Researcher: The target is a TetR family transcriptional regulator from Actinomycetes.

Target sequence: MARDPAATRDRLVDAFAEIVVATGARSATLEAVATSAGVSKGGLLYHFGSKDALVEGLLDRVRRLAAEDREQMRAAPEGPAAYYVRTSATEAQVSGEDVDPLSRVIIATMRLAQAGDARTVAVYTEVNDAWRRLIEEQVGGDRVLARLIQCIGDGLWASSSMGVPVTDLDDVVARVQRLVASSRPAGETG

Starting minibinder: MSPESRRAALRAMKFLPLFFAYFNYKDALREAKETGDPSELERVLASLSPMERAFVANQVRKES

Predicted starting complex, target first:
């Protein structure tokens, strides 16, 4: 009867994330995680030697999810800038029972940040900077334009997250695409 | 279950203070239900800025 260590680690990280999301970081003790995942404390310690190791496992999953999103952004037919802005205006729920286990991993990192875990804030910074750099590459290294485009996307996300509909998304995306096109060194001279 | 939810959650990391307000609300609500004393919940709700209140209300609406 073989056990897949990777599946066990996934169950442990998922249990950790669930407790953190539901009741905060202090409630997510090694014992609570082991109990929730249906393993002994010794079994948990075999895979994660400390709570810090569980946090690092959680953060590794966030980095991988962010890398997957960056690859979709880089490969988007509309280009990274338009992709970022369009996908920022989502009606998707970021909490609740319909959120998949991977989204709960991300939400757990925000609760750890609330508890003061500096590693979670560092991951946020890394992810945000990586998105901006993809836009910056598209616009020929124009750091200011990349920042402006990211701010447009962030503003749309904020409006959507507060229940304000984004009804002109196609028009906003079209304008962003014109800004990108005007930034390219396509033989234009002043 | 959609990639949109994961993407939305990744973007949420940019707005940590809004999520802190939401978490404080949820924790206070749970305490009020468990103890029957709504005093902390009332205090948390009263402390929300307009932006935090709109965000929390929208998340609660989506949960219903």
């Amino acid at each position: 009867m073989a056990r897949d260590p990777a599946a066990t680690r996934d169950r442990l990280v998922d249990a950790f994330a669930e407790i953190v999301v539901a009741t905060g970081a202090r409630s997510a003790t090694l014992e609570a995680v082991a109990t929730s995942a249906g393993v002994s404390k010794g079994g948990l310690l075999y895979h994660f030697g400390s709570k810090d190791a569980l946090v690092e496992g959680l953060l590794d999953r966030v980095r991988r999810l962010a890398a997957e999103d960056r690859e979709q952004m880089r490969a988007a037919p509309e280009g990274p800038a338009a992709y970022y802005v369009r996908t920022s205006a989502t009606e998707a729920q970021v909490s609740g029972e319909d959120v998949d286990p991977l989204s709960r991993v991300i939400i757990a990192t925000m609760r750890l940040a609330q508890a003061g875990d500096a590693r979670t804030v560092a991951v946020y910074t890394e992810v945000n900077d990586a998105w901006r750099r993809l836009i910056e590459e598209q616009v020929g290294g124009d750091r200011v334009l990349a920042r402006l485009i990211q701010c447009i996307g962030d503003g749309l996300w904020a409006s959507s997250s507060m229940g304000v509909p984004v009804t002109d998304l196609d028009d906003v995306v079209a304008r962003v695409q014109r800004l990108v096109a005007s930034s390219r060194p396509a033989g234009e001279t002043g | 279950m959609s990639p949109e939810s994961r993407r939305a959650a990744l973007r949420a990391m940019k707005f940590l203070p809004l999520f802190f307000a939401y978490f404080n609300y949820k924790d206070a609500l749970r305490e009020a239900k468990e103890t029957g004393d709504p005093s902390e919940l009332e205090r948390v709700l009263a402390s929300l800025s307009p932006m935090e209140r709109a965000f929390v209300a929208n998340q609660v609406r989506k949960e219903s």

Modeller: All structures and binding outcomes here are predictions, not measurements, and may be mistaken.

Researcher: What does F to I at position 15, in the binder's first helix, do?

Modeller: Predicted affinity falls sharply from that of the starting design. The binder's F15 lies against target D154, W157 and A158. With isoleucine the binder cannot be placed reliably, so there are no new contacts to compare. A short, branched side chain may be unable to cover the surface that the flat ring does.

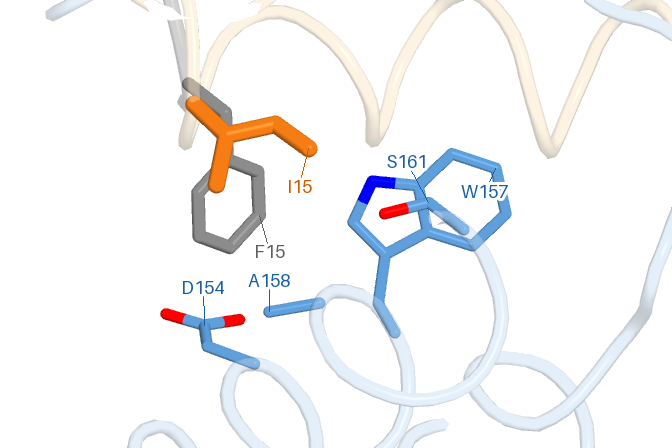
F to I at position 15, with the old side chain in gray, the new one in orange, and target D154, W157, A158 and S161 in blue. These views use one predicted model apiece and draw its polar contacts as dashes; the text goes by what most predictions agree on, which may be fewer bonds.

Researcher: And S to L at position 5, near the start of that helix?

Modeller: This design is far inferior to the start by the score. The serine only grazes target A92, Q93 and S103, and the leucine design has no dependable bound structure. There may be little room for a larger side chain, but the contacts do not establish a cause.

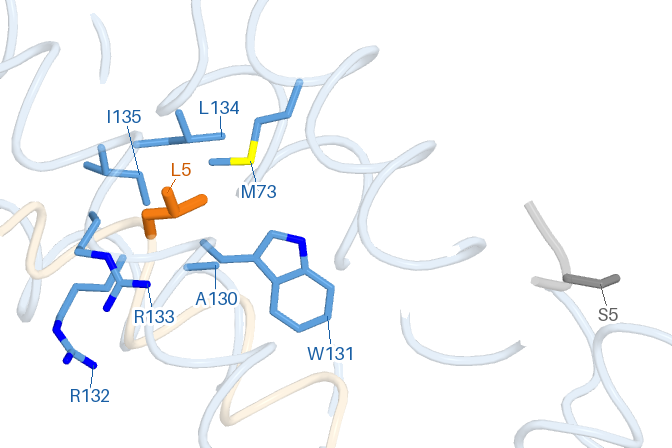
S to L at position 5, overlaid on the earlier design's pose, with target residues including M73, W131 and L134.

Researcher: How does F to Y at position 19, also in the first helix, compare?

Modeller: Predicted affinity is essentially unchanged, and the starting design stays. Either ring rests against target V94, M110 and W157, while binder A54 loses its contact with target M162. The added hydroxyl seems tolerated but finds no hydrogen bond on the target.

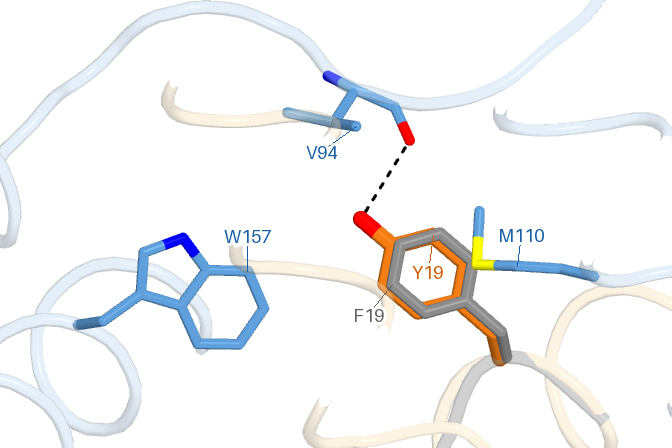
F to Y at position 19, with target V94, M110 and W157.

Researcher: What about F to T at position 55, in the third helix?

Modeller: It underperforms in silico. The phenylalanine leans on target S161, whereas threonine scarcely reaches S161 or M162. Binder Q59 gains a hydrogen bond to the backbone of target A92, but binder K14 loses one to target N128. Both the smaller side chain and these wider shifts could contribute.

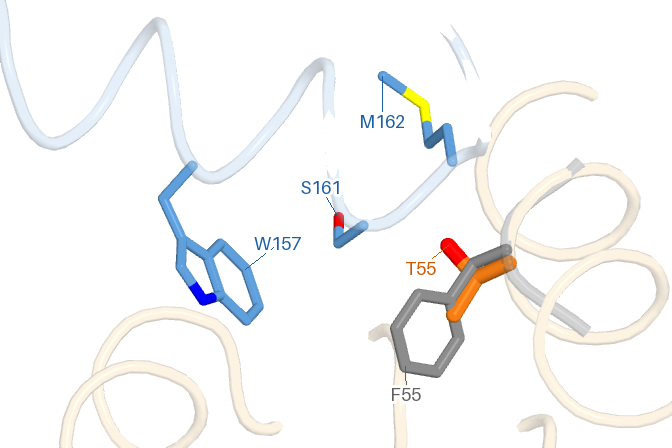
F to T at position 55, with target W157, S161 and M162.

Researcher: Back in the first helix, what follows from L to I at position 10?

Modeller: Predicted affinity falls. Leucine sits among target A66, I106 and W131, and isoleucine keeps I106 and W131 while exchanging A66 for L65. The neighbouring binder R11 loses its contact with target W157 and its hydrogen bond to the backbone of target Y84. The two side chains are equal in size, so branching closer to the backbone may alter how the helix settles.

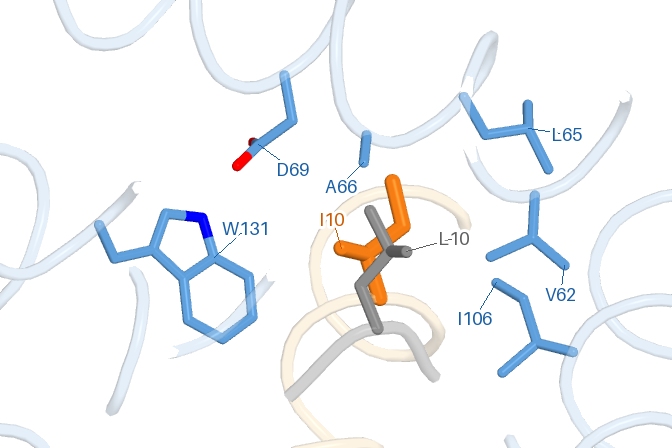
L to I at position 10, with target residues including L65, A66, I106 and W131.

Researcher: What does L to A at position 16, in the same helix, give?

Modeller: Predicted affinity rises, and this becomes the best design so far. Alanine still meets target M110, as leucine does. Binder R6 gains a backbone hydrogen bond with target S103, while binder K14 loses contact with target W131. The leucine's bulk appears unnecessary, and a small residue that favors helices may let this one seat more comfortably.

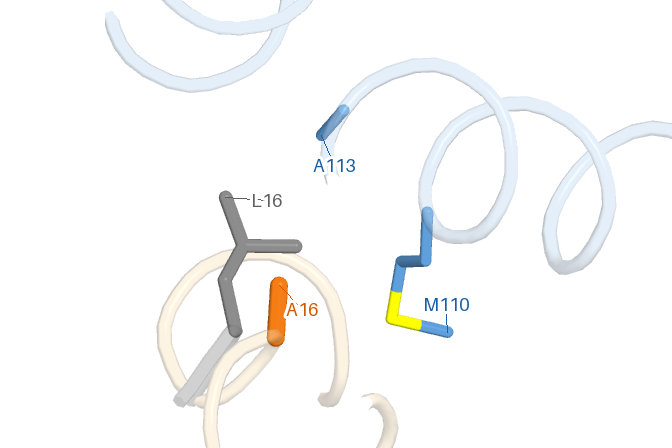
L to A at position 16, with target M110 and A113.

Researcher: With A16 carried forward, what about R to K at position 43, in the second helix?

Modeller: The design is level with the best so far by the score, and the edit is not kept. Neither side chain makes a lasting contact with the target, and both are positive. A hydrogen bond from binder Y22 to target S95 disappears at no evident cost.

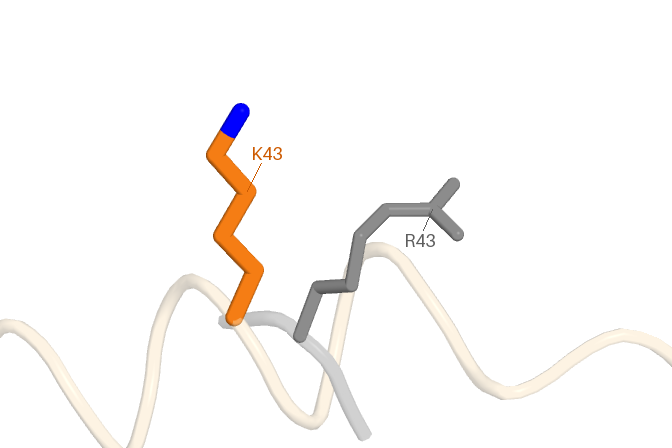
R to K at position 43, with no target residue near enough to be drawn.

Researcher: And R to A at position 7, early in the first helix?

Modeller: It outperforms the best design so far in silico, so A7 joins A16. The arginine hydrogen-bonds to target Y83 and touches T87, while alanine gives up that bond and nestles against both residues. Binder E4 now reaches target T87, and binder A8 reaches target T90 and A92. There are losses too, including the salt bridge from binder R6 to target D100. A plausible reading is that removing a long, flexible side chain allows a closer fit that outweighs the lost polar bonds.

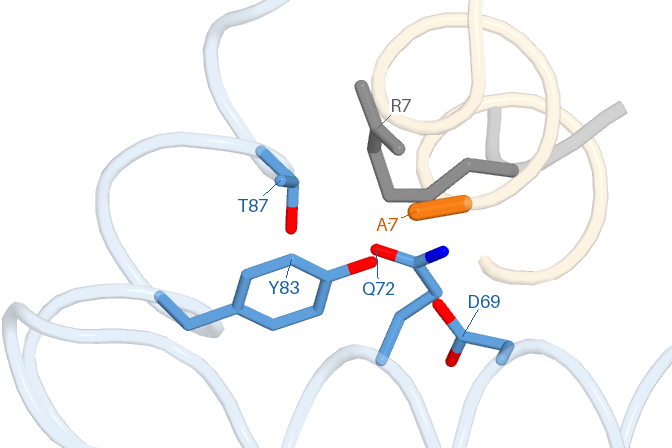
R to A at position 7, with target D69, Q72, Y83 and T87.

Researcher: On that design, how does F to I at position 20, further along the helix, fare?

Modeller: It is inferior by the score. Isoleucine keeps the contacts with target A113 and Q114, but the backbone hydrogen bond with Q114 goes. Binder D27 gains its own bond to target Q114, while binder R30 loses one to the backbone of target A22. The ring may hold this stretch in a more favorable position.

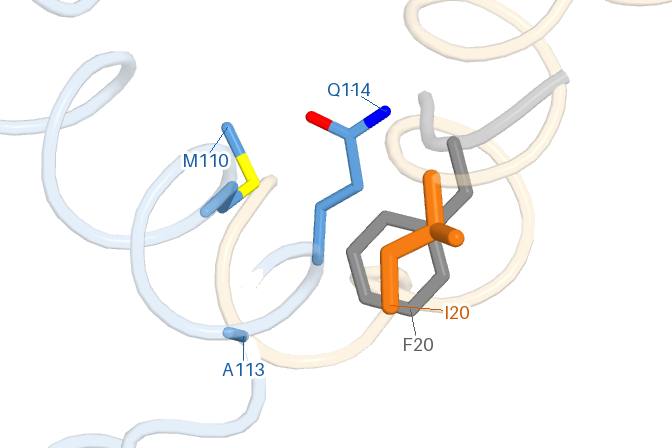
F to I at position 20, with target M110, A113 and Q114.

Researcher: What happens with F to S at position 15?

Modeller: Predicted affinity falls steeply. Where the ring spans target D154, W157 and A158, serine reaches only W157. Binder A8 also loses its backbone hydrogen bond with target W157, and binder A12 parts from target M110. A small polar residue probably leaves a gap that loosens the surrounding interface.

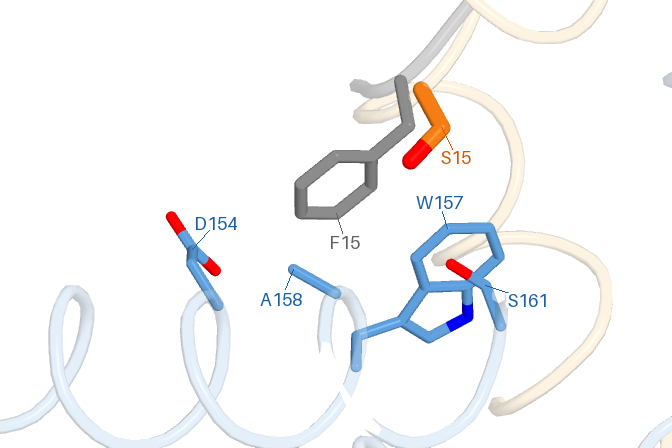
F to S at position 15, with target D154, W157, A158 and S161.

Researcher: And F to Y at position 55?

Modeller: This design underperforms the best so far in silico. Tyrosine lies against target S161 just as phenylalanine does, and nothing changes elsewhere, so the contacts leave the result unexplained. Threonine and tyrosine both bring a hydroxyl, which hints that this site prefers a wholly nonpolar side chain.

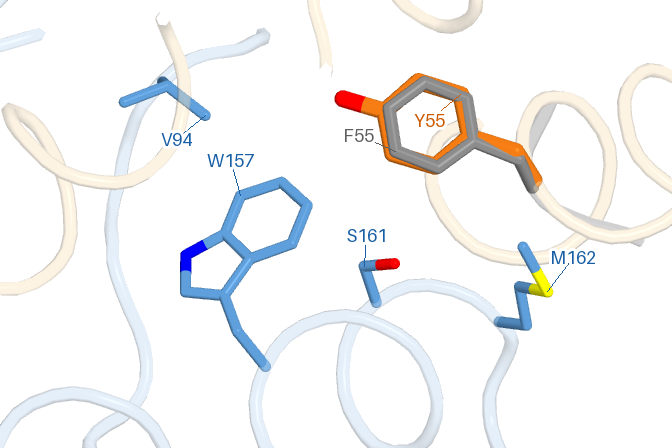
F to Y at position 55, with target V94, W157, S161 and M162.

Researcher: What about R to V at position 30, late in the first helix?

Modeller: Predicted affinity holds about steady, and the arginine stays. It hydrogen-bonds to the backbone of target A22, but also sits near the positive charge of target R111. Valine makes no consistent contact with the target. Losing a bond and relieving a repulsion may roughly cancel.

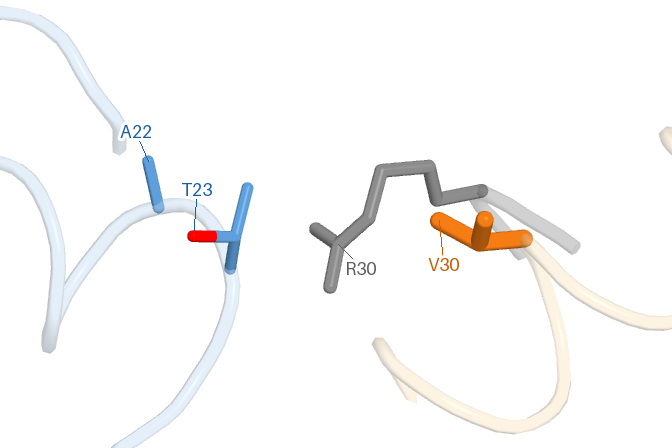
R to V at position 30, with target A22 and T23.

Researcher: How does F to R at position 15 come out?

Modeller: By the score it is far inferior. Arginine might be expected to pair with target D154, but no salt bridge appears. It keeps only target W157, losing D154 and A158, and binder A12 loses target V94 and M110. Length and charge seem to be poor substitutes for a rigid ring here.

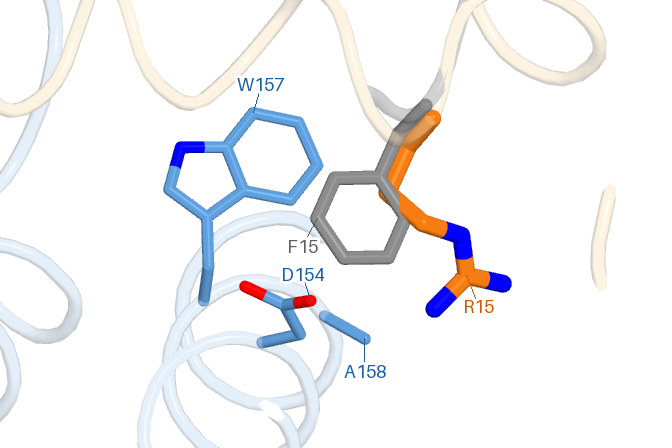
F to R at position 15, with target D154, W157 and A158.

Researcher: What does A to F at position 9, in the first helix, do?

Modeller: Predicted affinity falls. Alanine only skims target A92, V94, S103 and I106, whereas the ring presses against Q93, V94, S103, I106 and I107. Meanwhile binder A12 loses target V94, binder K14 loses target Y124, and binder Q59 loses its hydrogen bond to target S95. The ring may win its contacts by displacing other parts of the interface.

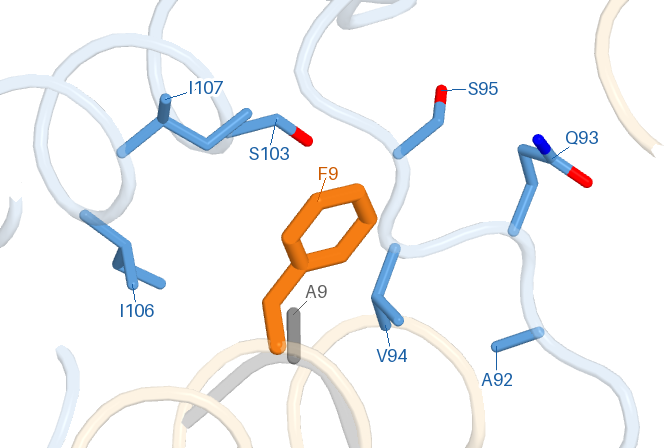
A to F at position 9, with target residues including Q93, V94, S103, I106 and I107.

Researcher: And M to I at position 13, one turn along?

Modeller: It underperforms in silico. Methionine reaches target V62, while isoleucine meets Y124 and V127 instead. Binder L10 loses target A66, and binder K14 loses target Y124. The flexible, unbranched methionine probably fits a space that isoleucine cannot reach in the same way.

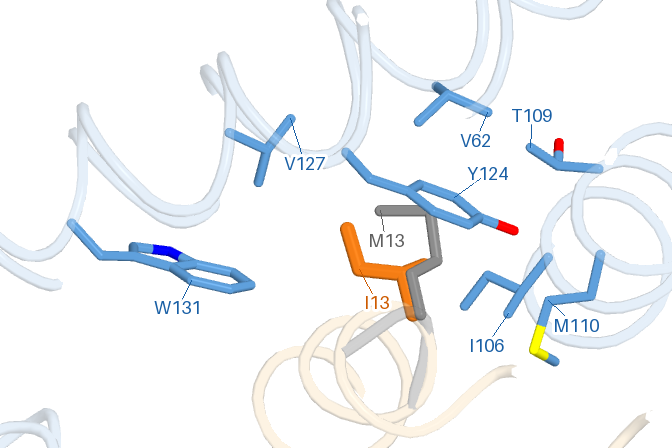
M to I at position 13, with target residues including V62, Y124 and V127.

Researcher: What comes of F to Y at position 15?

Modeller: It is inferior to the best design so far by the score, though the drop is smaller than for the other edits here. Tyrosine preserves the contacts with target D154, W157 and A158 and adds a hydrogen bond to the backbone of D154. Keeping the ring probably limits the damage. The contacts alone do not explain the loss, although burying a hydroxyl may cost more than its bond returns.

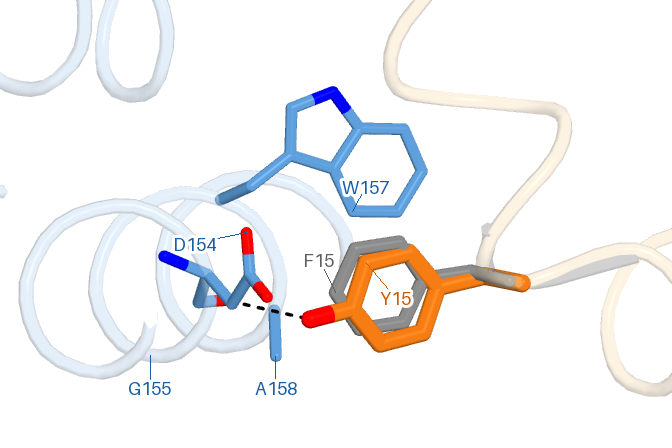
F to Y at position 15, with target D154, G155, W157 and A158.

Researcher: What about F to H at position 23, in the first helix?

Modeller: Predicted affinity falls a long way. Phenylalanine lies across target I107, M110, R111 and Q114. Histidine keeps M110 and R111 and hydrogen-bonds to Q114, but no longer reaches I107. This suggests that broad nonpolar coverage matters more here than an added polar bond.

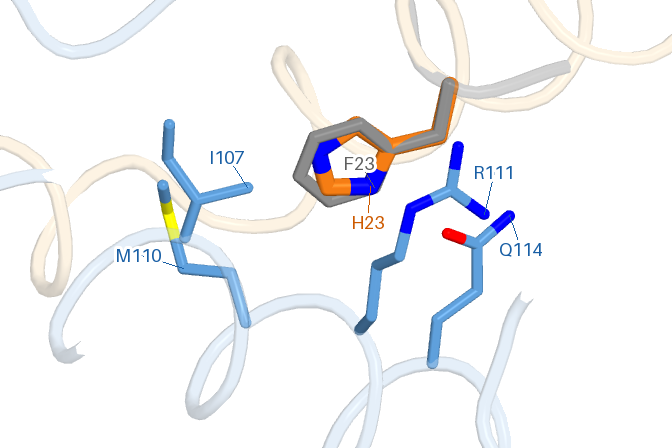
F to H at position 23, with target I107, M110, R111 and Q114.

Researcher: Which design is best overall?

Modeller: The one combining L to A at position 16 with R to A at position 7. It is far superior to the start by the score, and its interface is predicted with confidence.

Final sequence: MSPESRAAALRAMKFAPLFFAYFNYKDALREAKETGDPSELERVLASLSPMERAFVANQVRKES

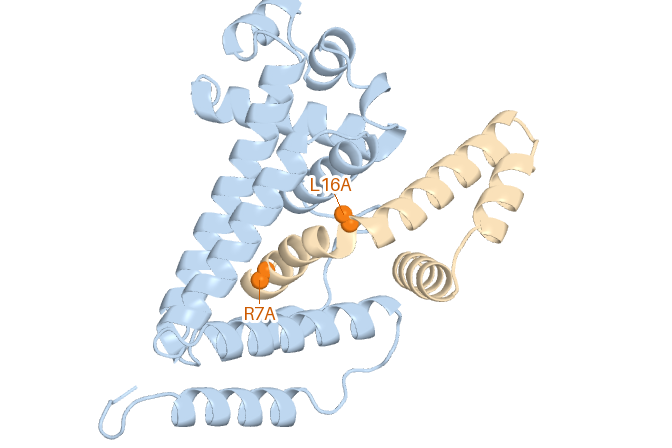
The whole final complex, with the target in pale blue, the binder in pale orange, and the changed side chains, binder A7 and A16, as orange spheres.

Researcher: What does this target want from a binder?

Modeller: The predictions favor an interface carried mainly by the binder's first helix, with phenylalanine at position 15 against target D154, W157 and A158, and at position 23 across target I107, M110, R111 and Q114. Phenylalanine is also preferred at position 20, beside target A113 and Q114, and at position 55 in the third helix, beside target S161. Position 19 accepts phenylalanine or tyrosine. Binder L10 and M13 supply nonpolar contacts, while alanine is favored at positions 7, 9 and 16.

In the modelled complex, binder R11, K14 and D27 form salt bridges with target D69, D154 and R111 respectively, though no edit tests them. Binder positions 30 and 43 tolerate the edits tried.

The predictions argue against isoleucine at binder positions 10, 13, 15 and 20, added bulk at positions 5 and 9, and more polar replacements for the rings at positions 15, 23 and 55, even when the replacement gains a hydrogen bond.